The surface covered by this 92-residue minibinder was mostly β-sheet, a hydrophobic patch bordered by charged side chains, on an Rv3235 family protein from Nocardiopsis.

Target sequence: MPRPHPPRRPSAIRHHRIQGAWSPRQVARLAQLTAEVLAGERTPVQVEPLLEPRPYSMLCRRAGAFRERTRPRVLRTWVHPQGPSVAEVAALIGCGRRRRVLAFRLARKDGMWVCTDLETDVGKS

Starting binder: MARRLRRGGRVVLTREEREAIRRNPEAAPEALDGLPGPFPSREEFEAFKASPKRELALEYLKVQAREDMDDPEEARRYFRFLRRLERVLFGR

Modelled complex:
Amino acid sequence: MPRPHPPRRPSAIRHHRIQGAWSPRQVARLAQLTAEVLAGERTPVQVEPLLEPRPYSMLCRRAGAFRERTRPRVLRTWVHPQGPSVAEVAALIGCGRRRRVLAFRLARKDGMWVCTDLETDVGKS
Amino acid sequence: MARRLRRGGRVVLTREEREAIRRNPEAAPEALDGLPGPFPSREEFEAFKASPKRELALEYLKVQAREDMDDPEEARRYFRFLRRLERVLFGR
């Protein structure tokens, strides 16, 4: 879980950008958006800017794979930092009476976090 | 006594444990408590089990219990998924 950071020496008043490494809100948003695609509630192209080509292609192939008619909800996320520019993430998704798990890798590129790998517990239809 | 082997930080369930969890997901907490885990000490293991990661570890065991896949393509995807979860859980 994210923790407040002590103040840093940087000179900028925007130094309080507490999400320097990442933001819990951004992580939860990515998990929610990708869960919506997997549930068939969101068109994959709407999340394309957040993913590199390989995970995006995987998401496109799995659109609707949850096969539930209930809108998904991110119940919880776990973030494991792998240094200052990479994080491993898991998200627990509620979808109807079923629980699903997403796992993805985030990397900071050009000042932005992007998903570089995405896996899910959904089997084939 | 069941012997548990660490394989690159992977927690390996016995066939009996997998079946028990498949029949009743409530068996997952008991299976977790019996695992040696990838932790160097009991104190670290107990701290892990009391941490926010406990819930993810239980989901991981439920996923591992379904490891019996007939389709090679599904098996490869399944193992990539397990590996990703292990990175989150154990920092591998």
């Amino acid at each position: 879980m994210p923790r407040p950071h002590p103040p840093r020496r940087p000179s900028a008043i925007r130094h309080h950008r507490i999400q320097g490494a990442w933001s819990p809100r951004q992580v939860a948003r990515l998990a929610q958006l990708t869960a919506e695609v997997l549930a068939g509630e969101r068109t994959p192209v709407q999340v394309e800017p957040l993913l590199e080509p390989r995970p995006y292609s995987m998401l496109c192939r799995r659109a609707g794979a949850f096969r539930e008619r209930t809108r998904p909800r991110v119940l919880r996320t776990w973030v494991h930092p792998q240094g200052p520019s990479v994080a491993e993430v898991a998200a627990l998704i509620g979808c109807g009476r079923r629980r699903r798990v997403l796992a993805f890798r985030l990397a900071r590129k050009d000042g932005m976090w992007v998903c570089t790998d995405l896996e899910t517990d959904v089997g084939k239809s | 006594m069941a012997r548990r082997l660490r394989r690159g930080g992977r927690v390996v369930l016995t066939r009996e444990e997998r079946e028990a969890i498949r029949r009743n997901p409530e068996a997952a907490p008991e299976a977790l408590d019996g695992l040696p885990g990838p932790f160097p000490s009991r104190e670290e293991f107990e701290a892990f089990k009391a941490s926010p990661k406990r819930e993810l570890a239980l989901e991981y065991l439920k996923v591992q219990a379904r490891e019996d896949m007939d389709d090679p393509e599904e098996a490869r995807r399944y193992f990539r998924f397990l590996r990703r979860l292990e990175r989150v859980l154990f920092g591998r």

The binder's fourth and fifth helices lay across the target's Trp78, Ala90, Leu92, Val101 and Ala103, reaching arginines on one side and acidic residues on the other. All structures and outcomes here were computed rather than measured, with each effect inferred by comparing predicted interfaces. Every candidate was made from the running best and compared with it, and mutations always refer to the binder.

Candidate 1, with E59K, F81H and V88I, was predicted to bind far more weakly than the running best, and no reliable pose emerged. The binder's Glu59 had rested on the target's Leu92 and Val101, its Phe81 on Val101, Ala103 and Glu119 to Asp121, and its Val88 on Trp78 and Glu88 to Ala90. Histidine may have been too polar for this patch, though the charge reversal or the larger isoleucine could also have been responsible.

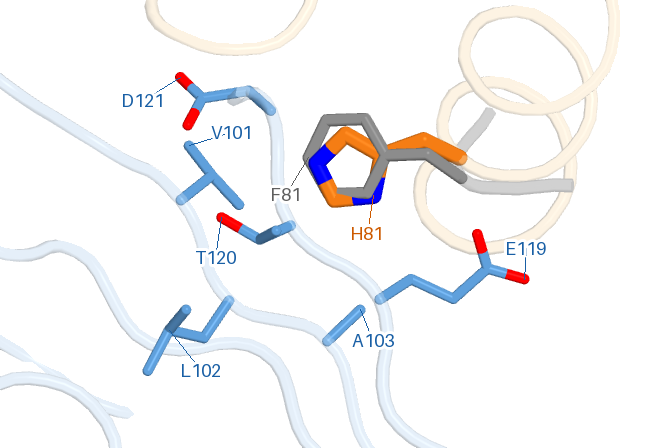
F81H near target Val101, Ala103 and Glu119, with the old side chain gray, the new one orange and target residues blue. Here and below, any dashes link polar atoms that lie close in one sampled model; only those that persist from model to model count as bonds in the text.

With P52L, L56I and G91S, the modelled complex in candidate 2 seemed much more loosely bound, its arrangement uncertain. Binder Pro52 had made a backbone hydrogen bond to target Trp78, Leu56 had packed against Trp78 and Ala90, and Gly91 had only grazed the target. Isoleucine branches closer to the backbone than leucine and may have fitted poorly.

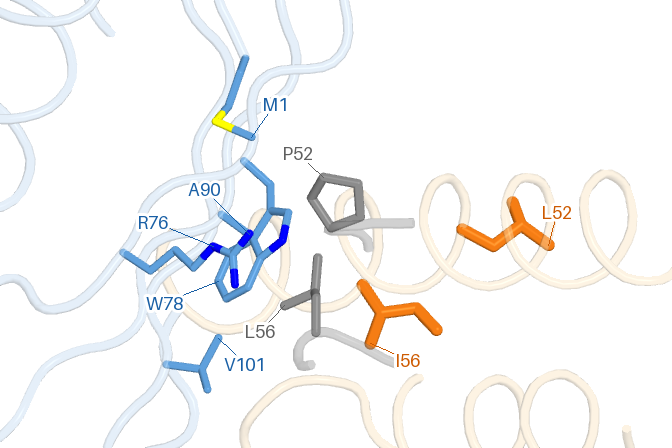
P52L and L56I laid onto the earlier pose, beside target Arg76, Trp78 and Ala90.

For candidate 3, P52S with L56Y, the computed verdict was strongly detrimental. The binder could not be placed with confidence. Tyrosine may have crowded the space by target Trp78 and Ala90, while serine removed a proline that could have helped shape the start of the fourth helix.

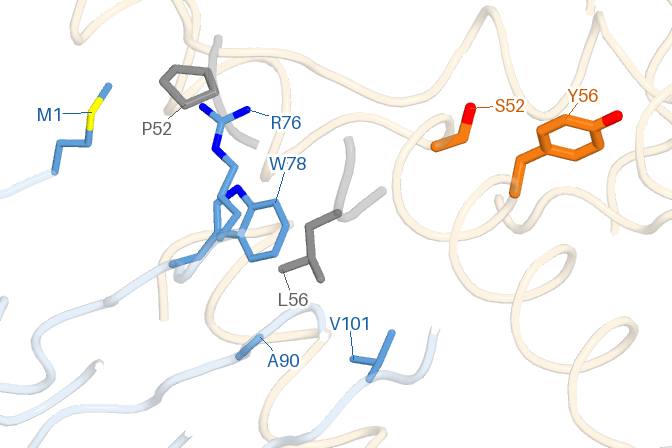
L56Y and P52S laid onto the earlier pose, near target Trp78, Ala90 and Val101.

With F81V and V88A, candidate 4 was predicted to hold the target far less firmly, in no dependable orientation. Both mutations shrank hydrophobic side chains on the fifth helix, presumably leaving gaps over the target's Val101 and Ala103 and beside its Trp78.

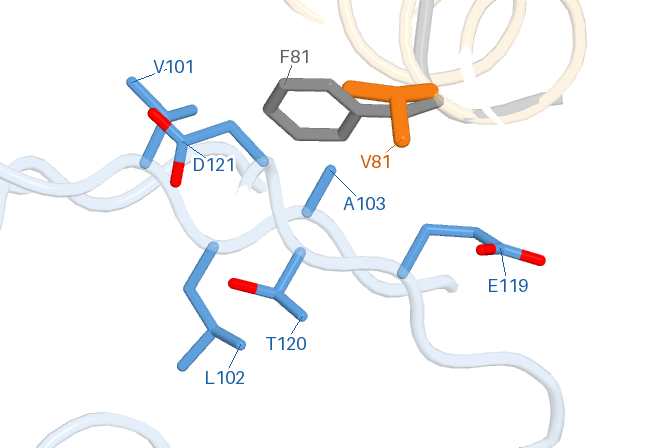
F81V opposite target Val101, Ala103 and Glu119 to Asp121.

Candidate 5, carrying L56K and R92T, was expected to show much weaker binding, and its placement was unresolved. Binder Arg92 had merely brushed target Gln82, so the likelier cause was a charged lysine where leucine had met the target's nonpolar Trp78 and Ala90.

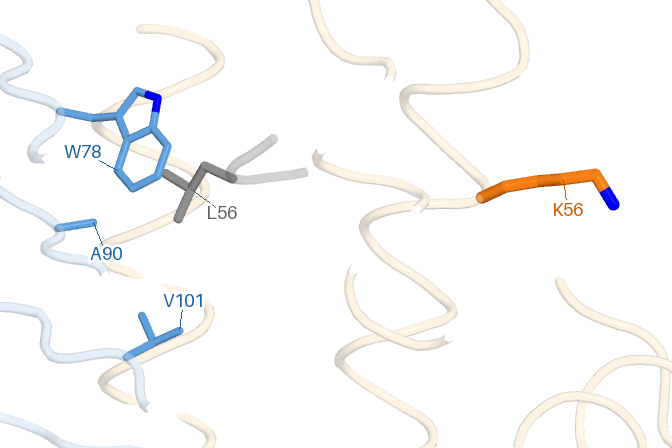
L56K laid onto the earlier pose, facing target Trp78, Ala90 and Val101.

With L58V and M69I, the predicted complex in candidate 6 seemed more tightly bound, and it became the running best. Neither position touched the target steadily, before or after. Elsewhere, binder Pro52 gained a backbone hydrogen bond to target Arg76, and binder Glu55 traded packing on Trp78 for Leu92. The helix may have settled differently, but the contacts offered no direct explanation.

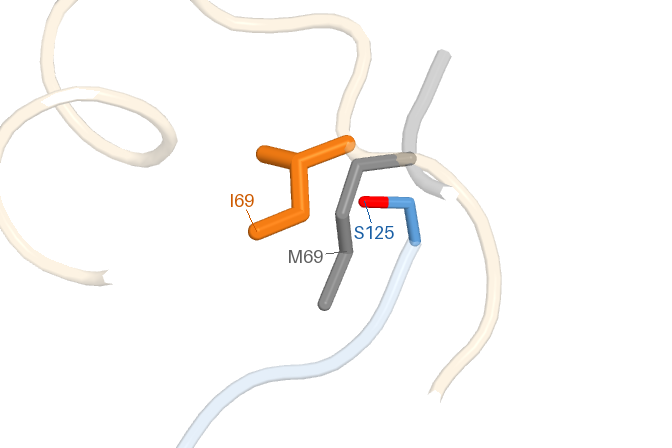
M69I with target Ser125.

The computed verdict on candidate 7, K53L with V63N, was beneficial, and both mutations were carried forward. Binder Lys53 had scarcely reached target Trp78, whereas leucine packed against its ring. Binder Val63 had simply leaned on target Asp121; asparagine formed hydrogen bonds to Asp121 and the Arg99 backbone, and packed against Arg100. Binder Val88 also gained a backbone hydrogen bond to target His80, although the Pro52 bond to Arg76 and a salt bridge from binder Arg66 to Asp121 were lost. Both new side chains seemed better matched to their surroundings, and neither could be credited alone.

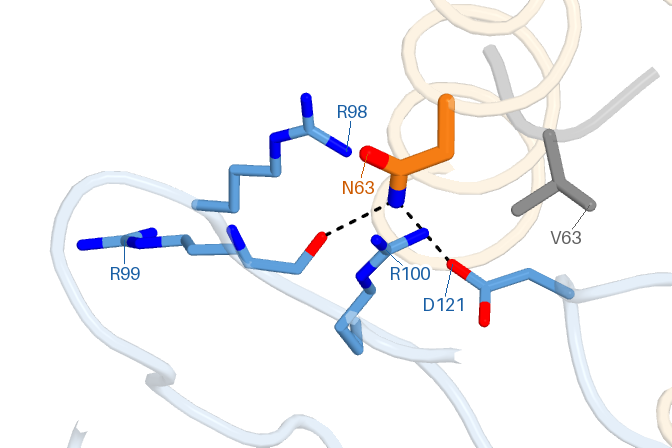
V63N among target Arg98, Arg99, Arg100 and Asp121, with the old binder laid onto the new pose.

With A2R, E43A and L82F, candidate 8 held the target far less firmly in the prediction. None of these positions made a steady target contact in either design, so the contacts left the drop unexplained.

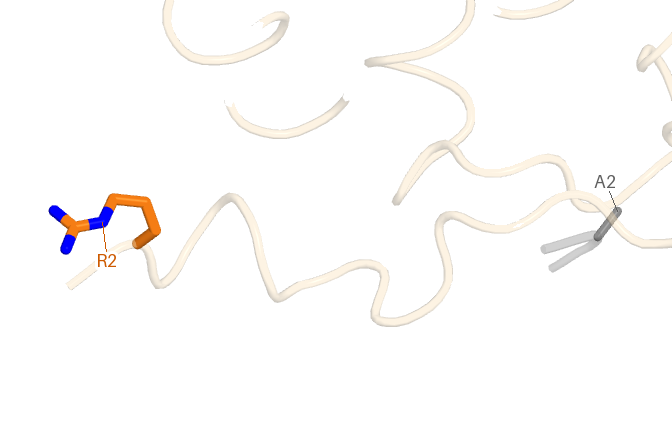
A2R, with the old binder laid onto the new pose and no target residue close enough to draw.

Candidate 9 combined L53M, Y60S and L89H and was predicted to bind much more weakly, without a trustworthy pose. Binder Leu53 had lain against target Trp78, and Tyr60 against Val101 and Asp121, while Leu89 had hardly touched His80. Replacing the broad tyrosine ring with a small serine was plausibly the greatest loss.

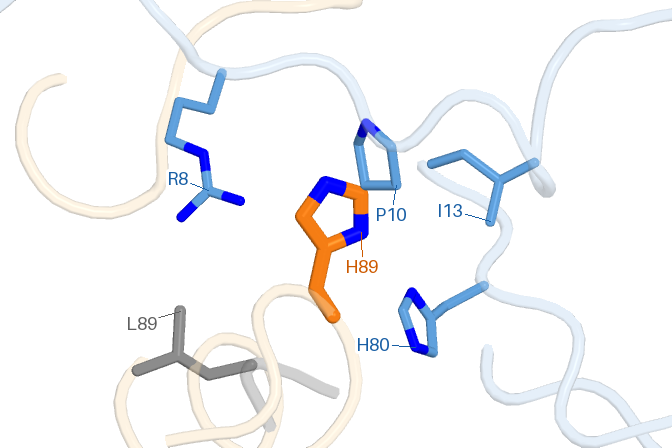
L89H near target Arg8, Pro10, Ile13 and His80.

With L56N and E67P, the modelled complex in candidate 10 seemed far looser and had no well-defined arrangement. Asparagine put a polar amide where binder Leu56 had covered target Trp78, Ala90 and Val101. Proline removed the carboxylate that had paired binder Glu67 with target Arg100, and it also restricted the loop backbone.

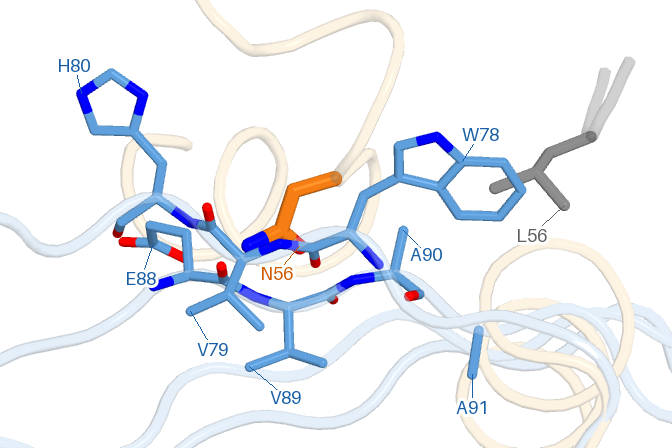
L56N laid onto the earlier pose, near target Trp78, Glu88 and Ala90.

The prediction for candidate 11, R84K with V88A, was strongly unfavorable, and the binder's position was uncertain. Binder Arg84 had formed salt bridges with target Glu88 and Asp117 while lying over Ala103. Lysine kept the charge but lacked the broad guanidinium group suited to spanning two acids. Alanine at 88 again offered less surface to target Trp78 and Ala90.

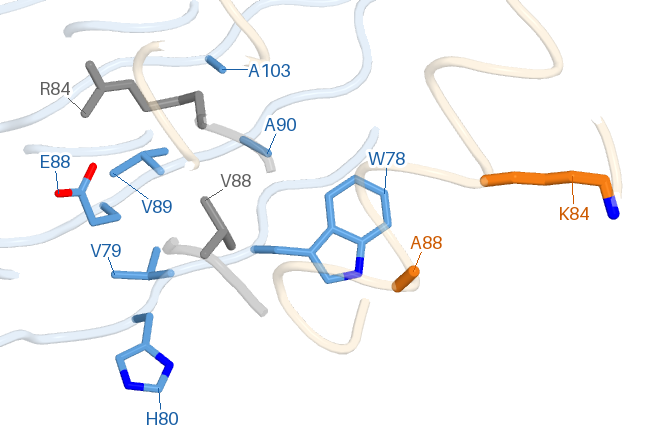
R84K and V88A laid onto the earlier pose, near target Trp78, Glu88, Ala90 and Ala103.

With P52K, L56I and E74Q, candidate 12 was expected to grip the target much less firmly, and no convincing pose was found. Binder Pro52 and Glu74 had been only marginal contacts in the running best. That cast suspicion on L56I, shared with candidate 2, although both candidates had also replaced Pro52.

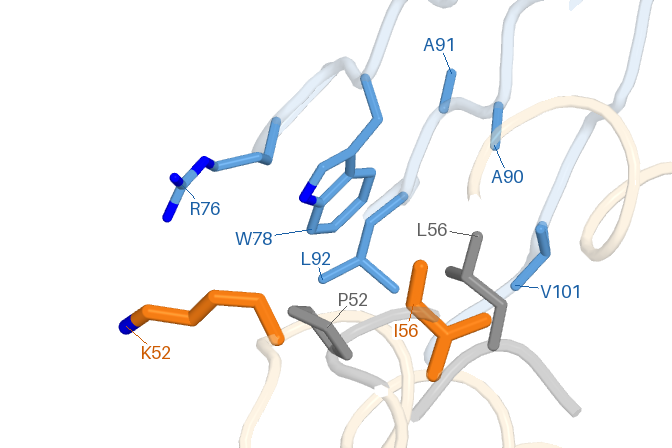
L56I and P52K beside target Arg76, Trp78, Leu92 and Val101.

Candidate 13, with V11R, L82F and E86R, was predicted to bind more strongly and became the running best. None of the three positions had a steady target contact before or after, so any benefit was presumably indirect, perhaps through the binder's own packing or charge. L82F had also been in candidate 8, so its presence alone decided neither outcome.

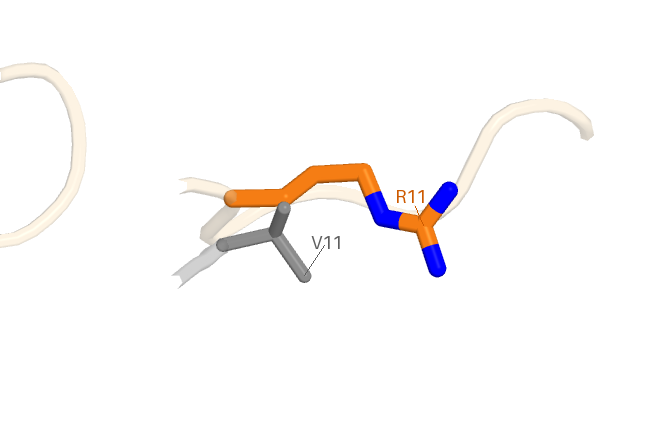
V11R, with no target residue close enough to draw.

With E55M, Y60H and L89Y, the computed complex in candidate 14 seemed much more loosely bound, and the pose shifted. Binder Glu55 had formed salt bridges with target Arg76 and Arg99; neutral methionine packed on Trp78 instead. Histidine at 60 kept the contact with target Asp121 but lost Val101, and position 89 still only skimmed His80. The lost charge pairs and hydrophobic cover could both have mattered.

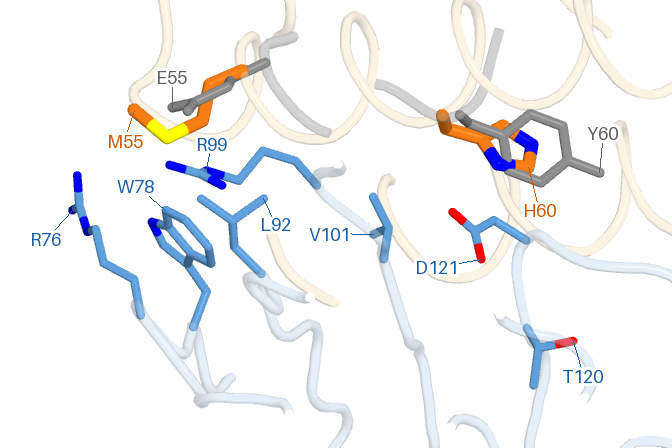
Y60H and E55M among target Arg76, Trp78, Arg99, Val101 and Asp121.

For candidate 15, L56F with R84L, the modelled effect was severely detrimental, leaving no credible placement. Phenylalanine remained hydrophobic but may have been the wrong shape for the space binder Leu56 had filled among target Trp78, Leu92 and Val101. Leucine at 84 could not replace arginine's salt bridges to target Glu88 and Asp117.

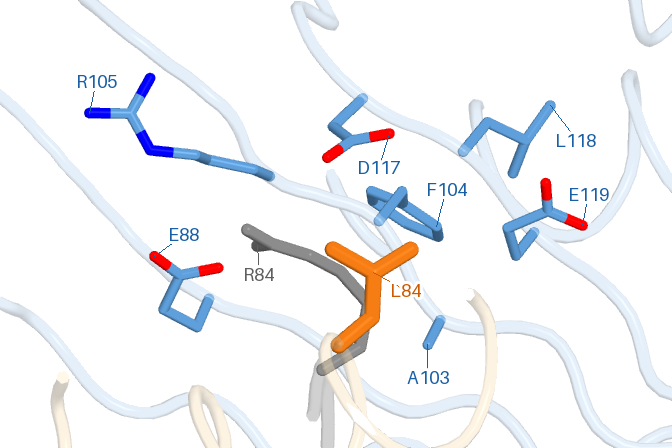
R84L near target Glu88, Ala103, Asp117 and Glu119.

With R66N and L85Q, candidate 16 was predicted to hold the target far less firmly, in a shifted pose. Binder Arg66 had packed against target Arg98 despite their like charges, and asparagine lost that contact. Position 85 remained barely in reach of target Ala90 and Ala103, but a polar glutamine may have suited that nonpolar spot poorly. The shift cost binder Glu55 its salt bridge to target Arg99, among other contacts, and new ones such as binder Arg84 pairing with Glu119 apparently did not compensate.

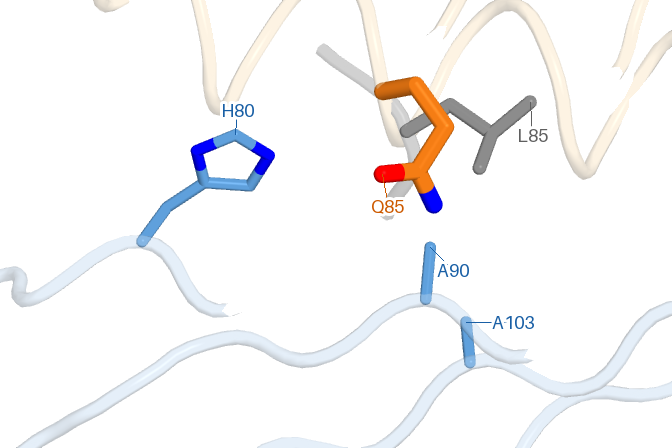
L85Q near target His80, Ala90 and Ala103.

Candidate 17, carrying L56V and G91Q, was expected to bind far more weakly. The shorter valine still met target Trp78 and Val101 but no longer reached Leu92. Glutamine at 91 kept the backbone hydrogen bond to target Gln82 and added packing and a hydrogen bond with His80, while binder Arg84 moved its packing from Glu119 to Phe104 and Arg105. The added contacts may not have offset thinner packing at 56 or the loss of glycine's flexibility.

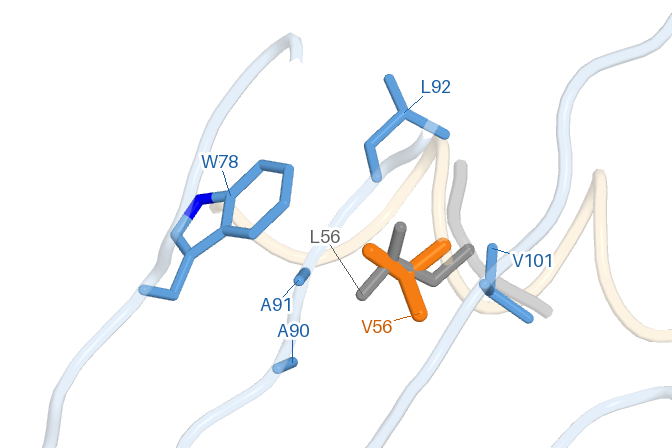
L56V facing target Trp78, Ala90, Leu92 and Val101.

The best design overall was candidate 13, carrying V11R, K53L, L58V, V63N, M69I, L82F and E86R. Its modelled interface was confident, and it was predicted to bind far better than the starting design.

Final binder: MARRLRRGGRRVLTREEREAIRRNPEAAPEALDGLPGPFPSREEFEAFKASPLRELAVEYLKNQAREDIDDPEEARRYFRFFRRLRRVLFGR

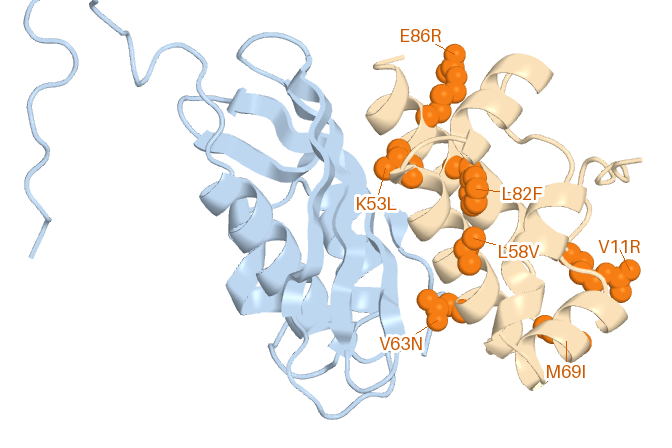
The whole final complex, target pale blue and binder pale orange, with side chains that differ from the start as orange spheres.

The predictions favored hydrophobic cover over the target's sheet: binder Leu53 on Trp78, Leu56 among Trp78, Leu92 and Val101, the rings of Tyr60 and Phe81 over Val101, and Val88 by Trp78 and Ala90. Around that patch they favored complementary polar groups, with binder Glu55 facing target Arg76 and Arg99, Arg84 facing Glu88 and Asp117, and Asn63 hydrogen bonding to Asp121 and the Arg99 backbone.

They disfavored smaller or more polar side chains at binder positions 60 and 81, a change of size at 88, and the loss of Glu55 or Arg84. Every candidate that replaced Leu56 fared far worse, even with another hydrophobic residue. Because mutations always came in groups, these preferences remained inferences, best supported where different candidates changed the same position with the same result.